# Side-chain swaps in a minibinder against a family 25 glycosyl transferase

A helix that displays greasy side chains among arginines and lysines poses a mixed chemical problem. A binder has to cover the nonpolar surface while leaving the charged groups with either a partner or access to water. This was the situation on a family 25 glycosyl transferase from Betaproteobacteria, whose sequence here may represent a single domain.

Target sequence: MPDYRFPRIVVVSLADAHERRAHMRAQFSRFPALQYEFFDAIRVSNRSSYPADYDDRRRRLLFGDDLRPGEVGCFLSHRTLWQRCAESNDDAWCILEDDIVLLDGFEARIRLLMAHREQWDVVRLMELIPRRGSWTHTRIDEDHVLRAYDRQPSGMQGYLIKPASARRVVEHSNRIVWPVDETLDLYWKHKQRLYTLQPGAIALEPRFDSTIGVRSAKRRPKWRKVQRQLINGIHGAQRRWYNLRQHGVNRDAAAN

Starting binder, 94 residues: GDEFDELDEEIDKLLDSLENGDEEEAFFDLGGVEDALRKHSDEFDDEDLDELLEEGEEIRDAFRSGEVSPAELVAAILRFVDDIFDLVRKKEDD

In silico complex, binder last:
Amino acid sequence: MPDYRFPRIVVVSLADAHERRAHMRAQFSRFPALQYEFFDAIRVSNRSSYPADYDDRRRRLLFGDDLRPGEVGCFLSHRTLWQRCAESNDDAWCILEDDIVLLDGFEARIRLLMAHREQWDVVRLMELIPRRGSWTHTRIDEDHVLRAYDRQPSGMQGYLIKPASARRVVEHSNRIVWPVDETLDLYWKHKQRLYTLQPGAIALEPRFDSTIGVRSAKRRPKWRKVQRQLINGIHGAQRRWYNLRQHGVNRDAAAN
Amino acid sequence: GDEFDELDEEIDKLLDSLENGDEEEAFFDLGGVEDALRKHSDEFDDEDLDELLEEGEEIRDAFRSGEVSPAELVAAILRFVDDIFDLVRKKEDD
């Protein structure tokens, strides 16, 4: 018998997203032994309903725009689940969005990750954005690895997170400046081991459009471009320093 | 190891201050980084460390002059941090 419980599976979906919920029920029908639940995603209608910890001054200073209401809602939804995960007695949570396909072997992949849970703090179950600058952190069986990234693949489509890890991520998400996936990507800040399973256990369902909407930051002043370059430089230094320390401590996960 | 924990903390503070745009706090944090380097000076080559600390003083002089843009000061601090990374890498490779 394994010495862990199977993760709690939570699907983030708007309460009235009937087609998306039906899609996810159909996905889970292929894995009848798995229990799952929906979390009613937080809907944010407009800027006036943004939470008090939305940092509009810093957002506008760095980017010259506001987050879209859907991005704020997504942030609040995932952070609420991190808070609940942190307070739970579960061994991990599997948090999914409602626009994904559970690939063949999904259940076995989750069990494999749980058997190696000492090797990770947060694991993404797919790569949204292909990235270069990655290396194998560890091989978890003949066919599967945990991949570490310098620049993260982003996305909140599906990931495992442990209660202790969720607590740390919440501690570093008290101000809303970046979208939630980019907030998670600041791994040098929350100091959680953030890896990606390869091959992935999920994929995007192409029928569904993003609920966040289209970004429209084409007309930014030139001095905002300079500000973005500075913050990217600072983040680059933070990231390189953090990875240098991790490389010196974990030699078998050394960068390629 | 433990010899780099204090340096790590000070570099994090400095880079956070830069990210927040708090120049006065960033220069205070720069001092903290330099203090950590001096405190652990026996971990580094004397000439390399002296050169690095001179770079820090040049940054302070540039700030005091008022003739260097905030962007140029940030760039100078980032180069200083890069030079610390190189010094640490040299030690780790030994």

All structures and outcomes described here were computed, and none was measured in an experiment.

The starting binder used its first and fourth helices to meet a helical stretch of the target, roughly L230 to R245. Nonpolar binder residues lay against the target's I234, A237, W241 and L244, while acidic ones paired with its R58, K189, K191, R240 and R245. In each round, a script made one or more swaps in the parent sequence, meaning the best design up to that point.

## Round 1: L7I+D8F+V81A

With L7I+D8F+V81A, the design was a far better predicted binder. On helix 1, binder D8 had touched target W241 and R245, forming a hydrogen bond with the former and a salt bridge with the latter. F8 gave up those polar bonds but lay against both residues and also reached L244. I7 rested on W241 as L7 had. On helix 4, V81 had made no lasting target contact, and A81 only grazed W241.

Elsewhere in the binder, E9 picked up a salt bridge to R245, I84 met W241, and F85 gained L244 while losing A237. The link from D12 to target K191 disappeared. Plausibly, the phenyl ring covered nonpolar surface while a neighboring acid took over the charge pairing, although this round could not apportion the credit. All three swaps entered the parent sequence.

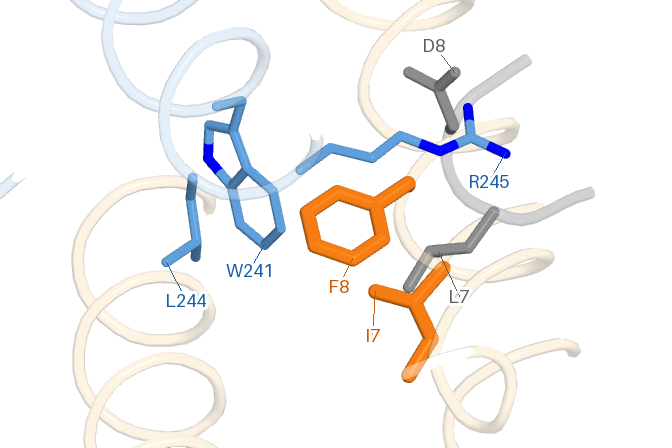
Binder swaps D8F and L7I beside target W241, L244 and R245, with old side chains in gray, new ones in orange and target residues in blue. Dashes in these pictures mark polar contacts in a single prediction; the text counts only contacts that most of the models share.

## Round 2: I11V

Predicted binding was greatly reduced by I11V. Valine is one methylene smaller than isoleucine, yet it still touched target W241 from helix 1. On helix 4, binder V88 shifted from W241 to L244, and D93 lost target V249. These modest changes did not readily explain so large a drop. The parent sequence kept I11.

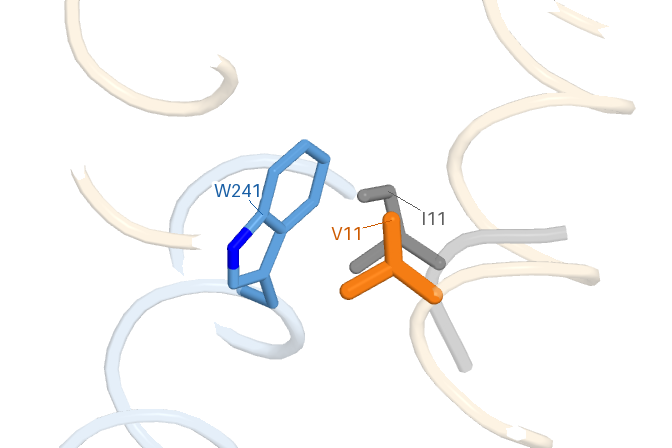
Binder swap I11V next to target W241.

## Round 3: L15W

L15W was predicted to be severely damaging. Binder L15, on helix 1, had sat against target A237 and Q238, but the tryptophan variant could not be placed on the target with confidence. A leucine lying close against a helix may leave little room for a rigid double ring, so crowding was a reasonable inference. The swap was discarded.

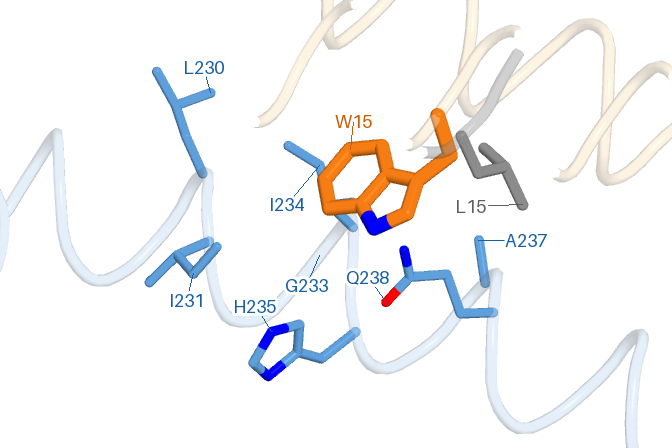
Binder swap L15W, laid onto the earlier design's pose, among target residues including I234, A237 and Q238.

## Round 4: I7V+F85H+R89Y

The predicted effect of I7V+F85H+R89Y was strongly negative. In the parent sequence, I7 had touched target W241, F85 had spanned R240, W241 and L244, and R89 had lain along L244 and V249. The variant had no reliable binding geometry from which to read new contacts. Putting a smaller, more polar histidine on a largely nonpolar patch was one possible cause, but the other swaps could have contributed. None was kept.

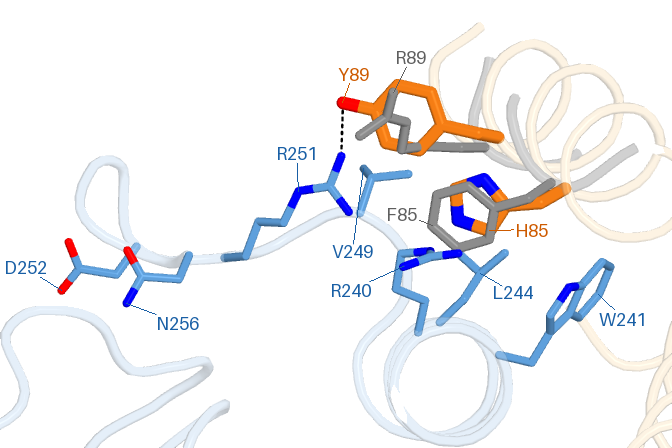
Binder swaps F85H and R89Y near target residues including R240, W241, L244 and V249.

## Round 5: L18Y+E19I+A81R

Predicted affinity was much lower for L18Y+E19I+A81R. Binder L18 had covered target I234, and A81 had brushed W241. E19 had done several jobs, pairing with R58 and K189, hydrogen bonding to H235 and Q238, and touching I231.

The variant's placement was uncertain, so any explanation rested on chemistry. Isoleucine cannot supply a carboxylate's polar bonds, tyrosine needs more space than leucine, and arginine brings bulk and positive charge toward an already basic surface. The parent sequence stayed as it was.

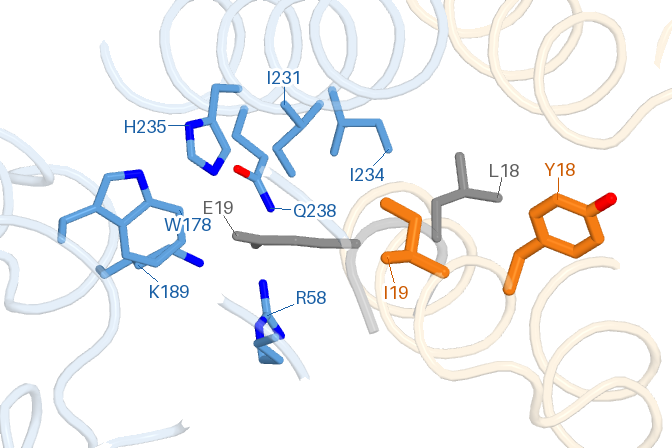
Binder swaps E19I and L18Y, laid onto the earlier design's pose, with target residues including R58, K189, I234, H235 and Q238.

## Round 6: F8I

F8I gave a poorer predicted binder. I8 still touched target W241 and R245 but no longer reached L244. Binder I7 also lost W241, and D5 lost a salt bridge to R245. Because both side chains are hydrophobic, this single swap suggested that the reach or flat face of the ring mattered beyond greasiness alone. F8 was retained.

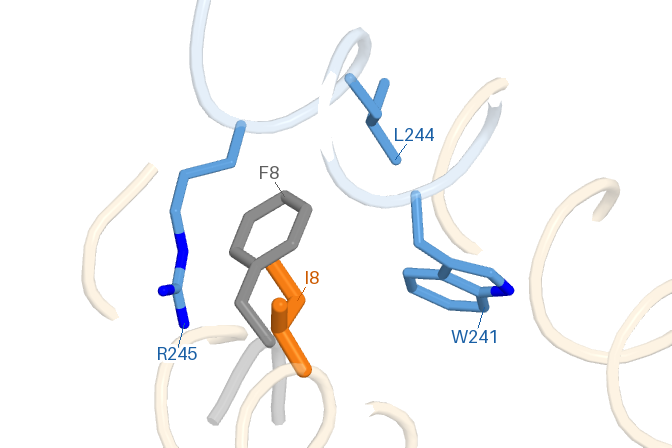
Binder swap F8I beside target W241, L244 and R245.

## Round 7: F8I+L15I+L18M

Combining F8I+L15I+L18M sharply reduced predicted binding. The original helix 1 residues had covered a long strip of the target, with F8 on W241, L244 and R245, L15 on A237 and Q238, and L18 on I234. No trustworthy complex emerged for the variant. The loss exceeded that of F8I alone, suggesting a further cost from reshaping one or both leucines, even with nonpolar replacements. The set was dropped.

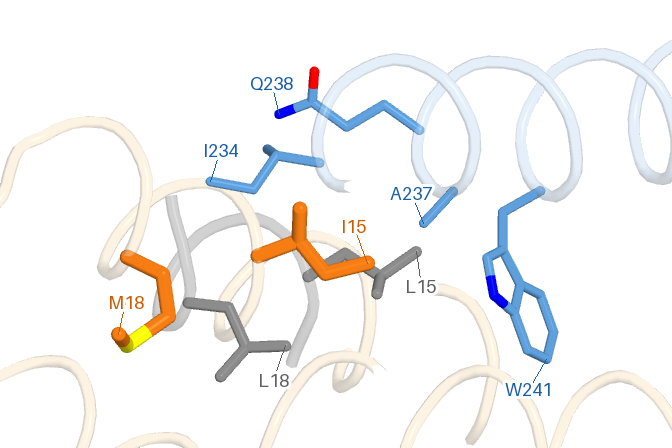
Binder swaps L15I and L18M with target I234, A237, Q238 and W241.

## Round 8: E92M

E92M was predicted to be advantageous. Near the end of helix 4, binder E92 had only skimmed target L244 and V249, whereas M92 settled against L244. The salt bridge between binder D12 and target K191 also returned. Methionine is long and flexible like glutamate but uncharged, which probably suited a leucine neighbor better. M92 became part of the parent sequence.

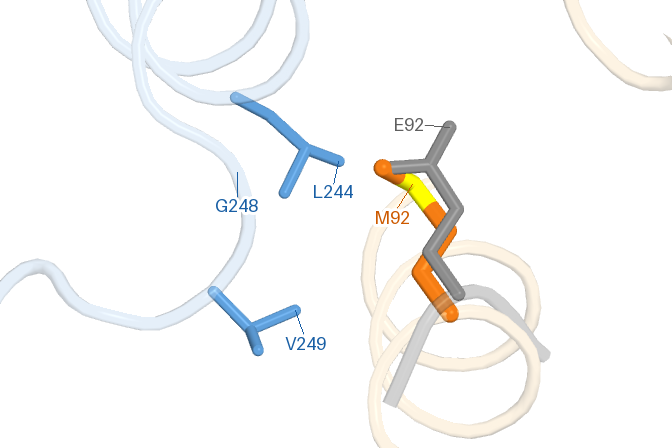
Binder swap E92M near target L244, G248 and V249.

## Round 9: R89K

Predicted binding was essentially unchanged by R89K. On helix 4, lysine lay against target L244 and V249 just as arginine had. Both have a long aliphatic stem, which may have mattered more to these nonpolar partners than the shape of the charged tip. With no clear gain, R89 stayed.

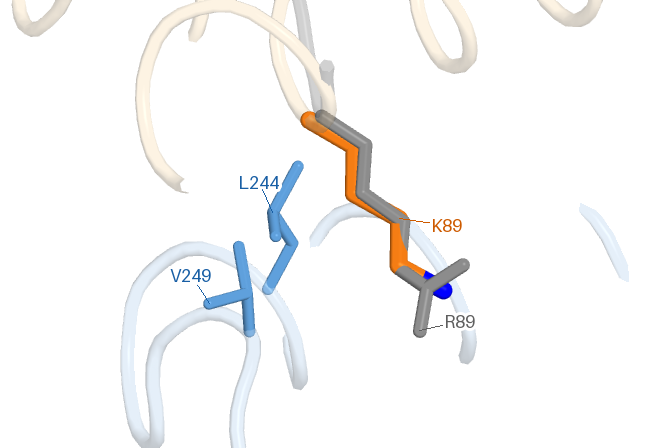
Binder swap R89K alongside target L244 and V249.

## Round 10: F85L

Predicted affinity was lower with F85L. Leucine kept the phenylalanine's partners, target R240, W241 and L244, although distant binder D12 lost its pairing with K191. Touching the same residues need not mean covering them equally well, and the broader ring probably filled this space more completely. The parent sequence kept F85.

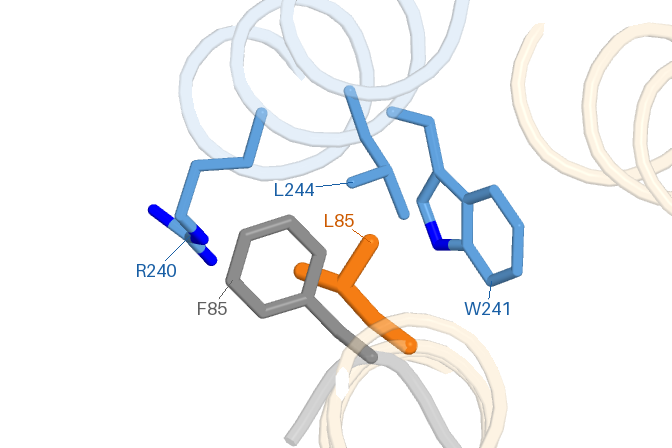
Binder swap F85L against target R240, W241 and L244.

## Round 11: I84A+F85L+R89K

I84A+F85L+R89K produced a much poorer predicted binder. All three helix 4 positions kept their target partners, including W241 for A84. Binder N20 gained a hydrogen bond to target R58, while D12 lost K191. Since R89K alone had been neutral and F85L alone less costly, suspicion fell on I84A or on the combination. Shrinking adjacent side chains may have left W241 loosely covered. None of the swaps was adopted.

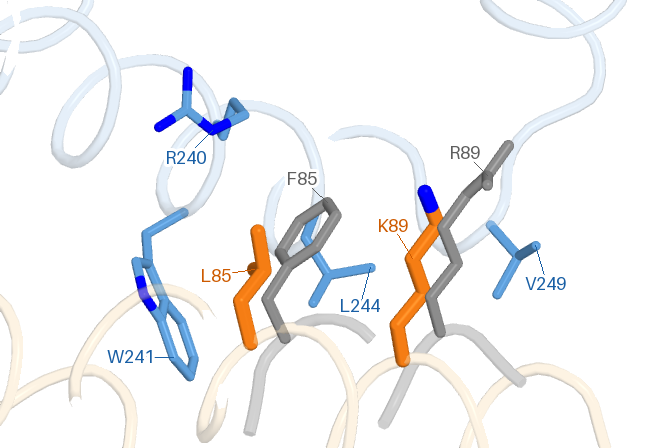
Binder swaps F85L and R89K with target R240, W241, L244 and V249.

## Round 12: I11V

I11V, now made in the parent sequence carrying M92, was predicted to be tolerated, with about the same result as isoleucine. V11 again touched target W241, and no other contact changed. The contrast with round 2 could have reflected support from M92 or variability in the predictions; the contacts did not settle which. I11 remained in place.

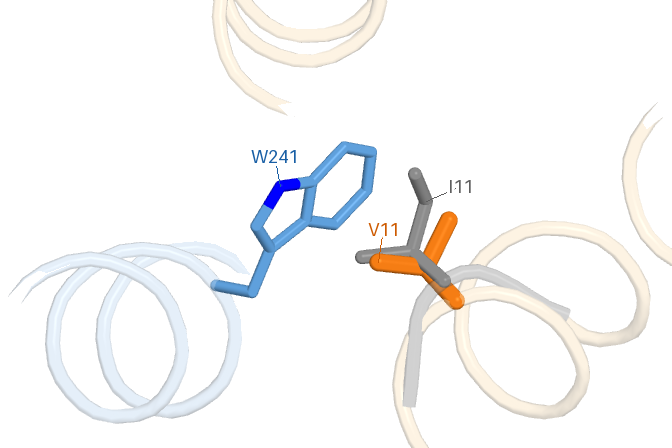
Binder swap I11V beside target W241.

## Round 13: E19L+I84Q+R89K

E19L+I84Q+R89K was predicted to be highly damaging, and the variant's position on the target was left in doubt. Binder E19 had bonded to target K189, H235 and Q238 and touched I231, while I84 had rested on W241 and R89 on L244 and V249. Given the neutral result for R89K, the likelier causes were a nonpolar residue in a polar network, a polar amide against tryptophan, or both. The parent sequence was retained.

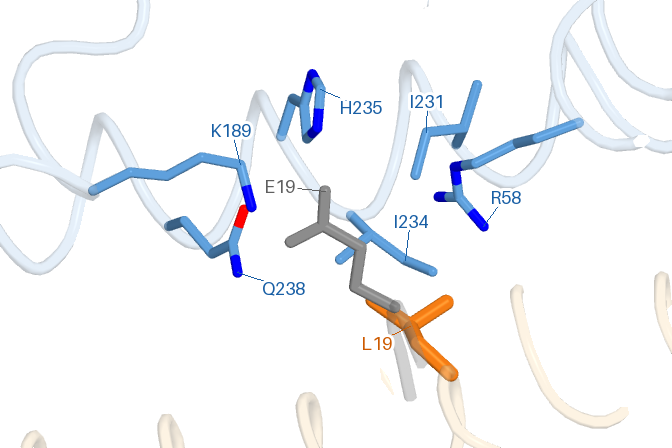
Binder swap E19L, laid onto the earlier design's pose, near target R58, K189, I231, I234, H235 and Q238.

## Round 14: D12S+L15I+V74Q

The predicted effect of D12S+L15I+V74Q was negative. Binder S12 made no persistent contact where D12 had paired with target K191. I15 kept A237 and Q238 and added W241, although binder I7 lost that tryptophan. On helix 4, V74 had covered L230 and I234, but Q74 merely brushed L230. The missing charge pair and thinner nonpolar coverage were both plausible costs, and the swaps were not carried forward.

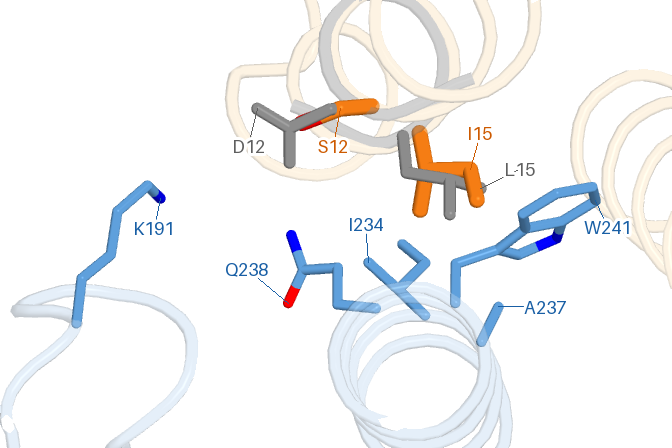
Binder swaps L15I and D12S with target K191, I234, A237, Q238 and W241.

## The resulting design

The best design came from round 8 and carried L7I+D8F+V81A+E92M. It was a far better predicted binder than the start, with a confidently modelled interface that included a backbone hydrogen bond from binder A81 to target W241.

Final binder: GDEFDEIFEEIDKLLDSLENGDEEEAFFDLGGVEDALRKHSDEFDDEDLDELLEEGEEIRDAFRSGEVSPAELVAAILRFADDIFDLVRKKMDD

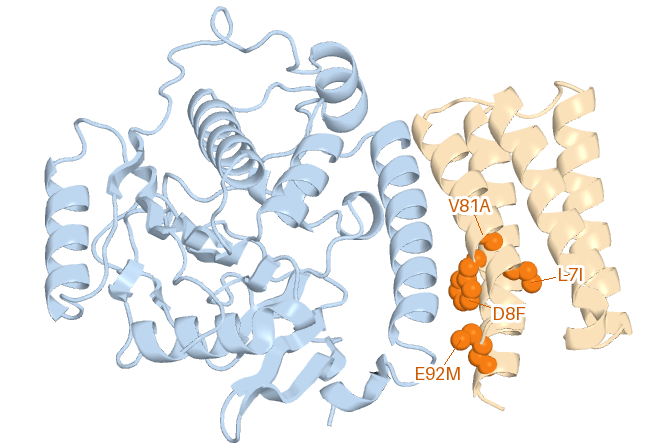
The whole final complex, with the target in pale blue, the binder in pale orange and side chains that differ from the start as orange spheres.

## What this target wants from a binder

The predictions favored a nonpolar enclosure around target W241 and L244, built from binder I7, F8, I11, I84, F85, V88 and M92. Single swaps supported phenylalanine over a branched aliphatic residue at 8 and 85, and methionine over glutamate at 92. Position 89 accepted arginine or lysine, while valine at 11 gave conflicting results and never an improvement.

Further along the target helix, the favored design placed binder L15, L18, V74 and L78 over L230, G233, I234 and A237. Acids served the basic rim, with D5 and E9 at target R245, D12 at K191, E19 at K189 and D82 at R240.

The predictions argued against tryptophan at binder position 15 and against trading away either interface phenylalanine. With less certainty, because the swaps came in groups, they also disfavored a hydrophobic residue at 19, a small or polar one at 84, and glutamine at 74. Overall, they favored closely fitting nonpolar side chains along the target helix, with carboxylates kept for its basic surroundings.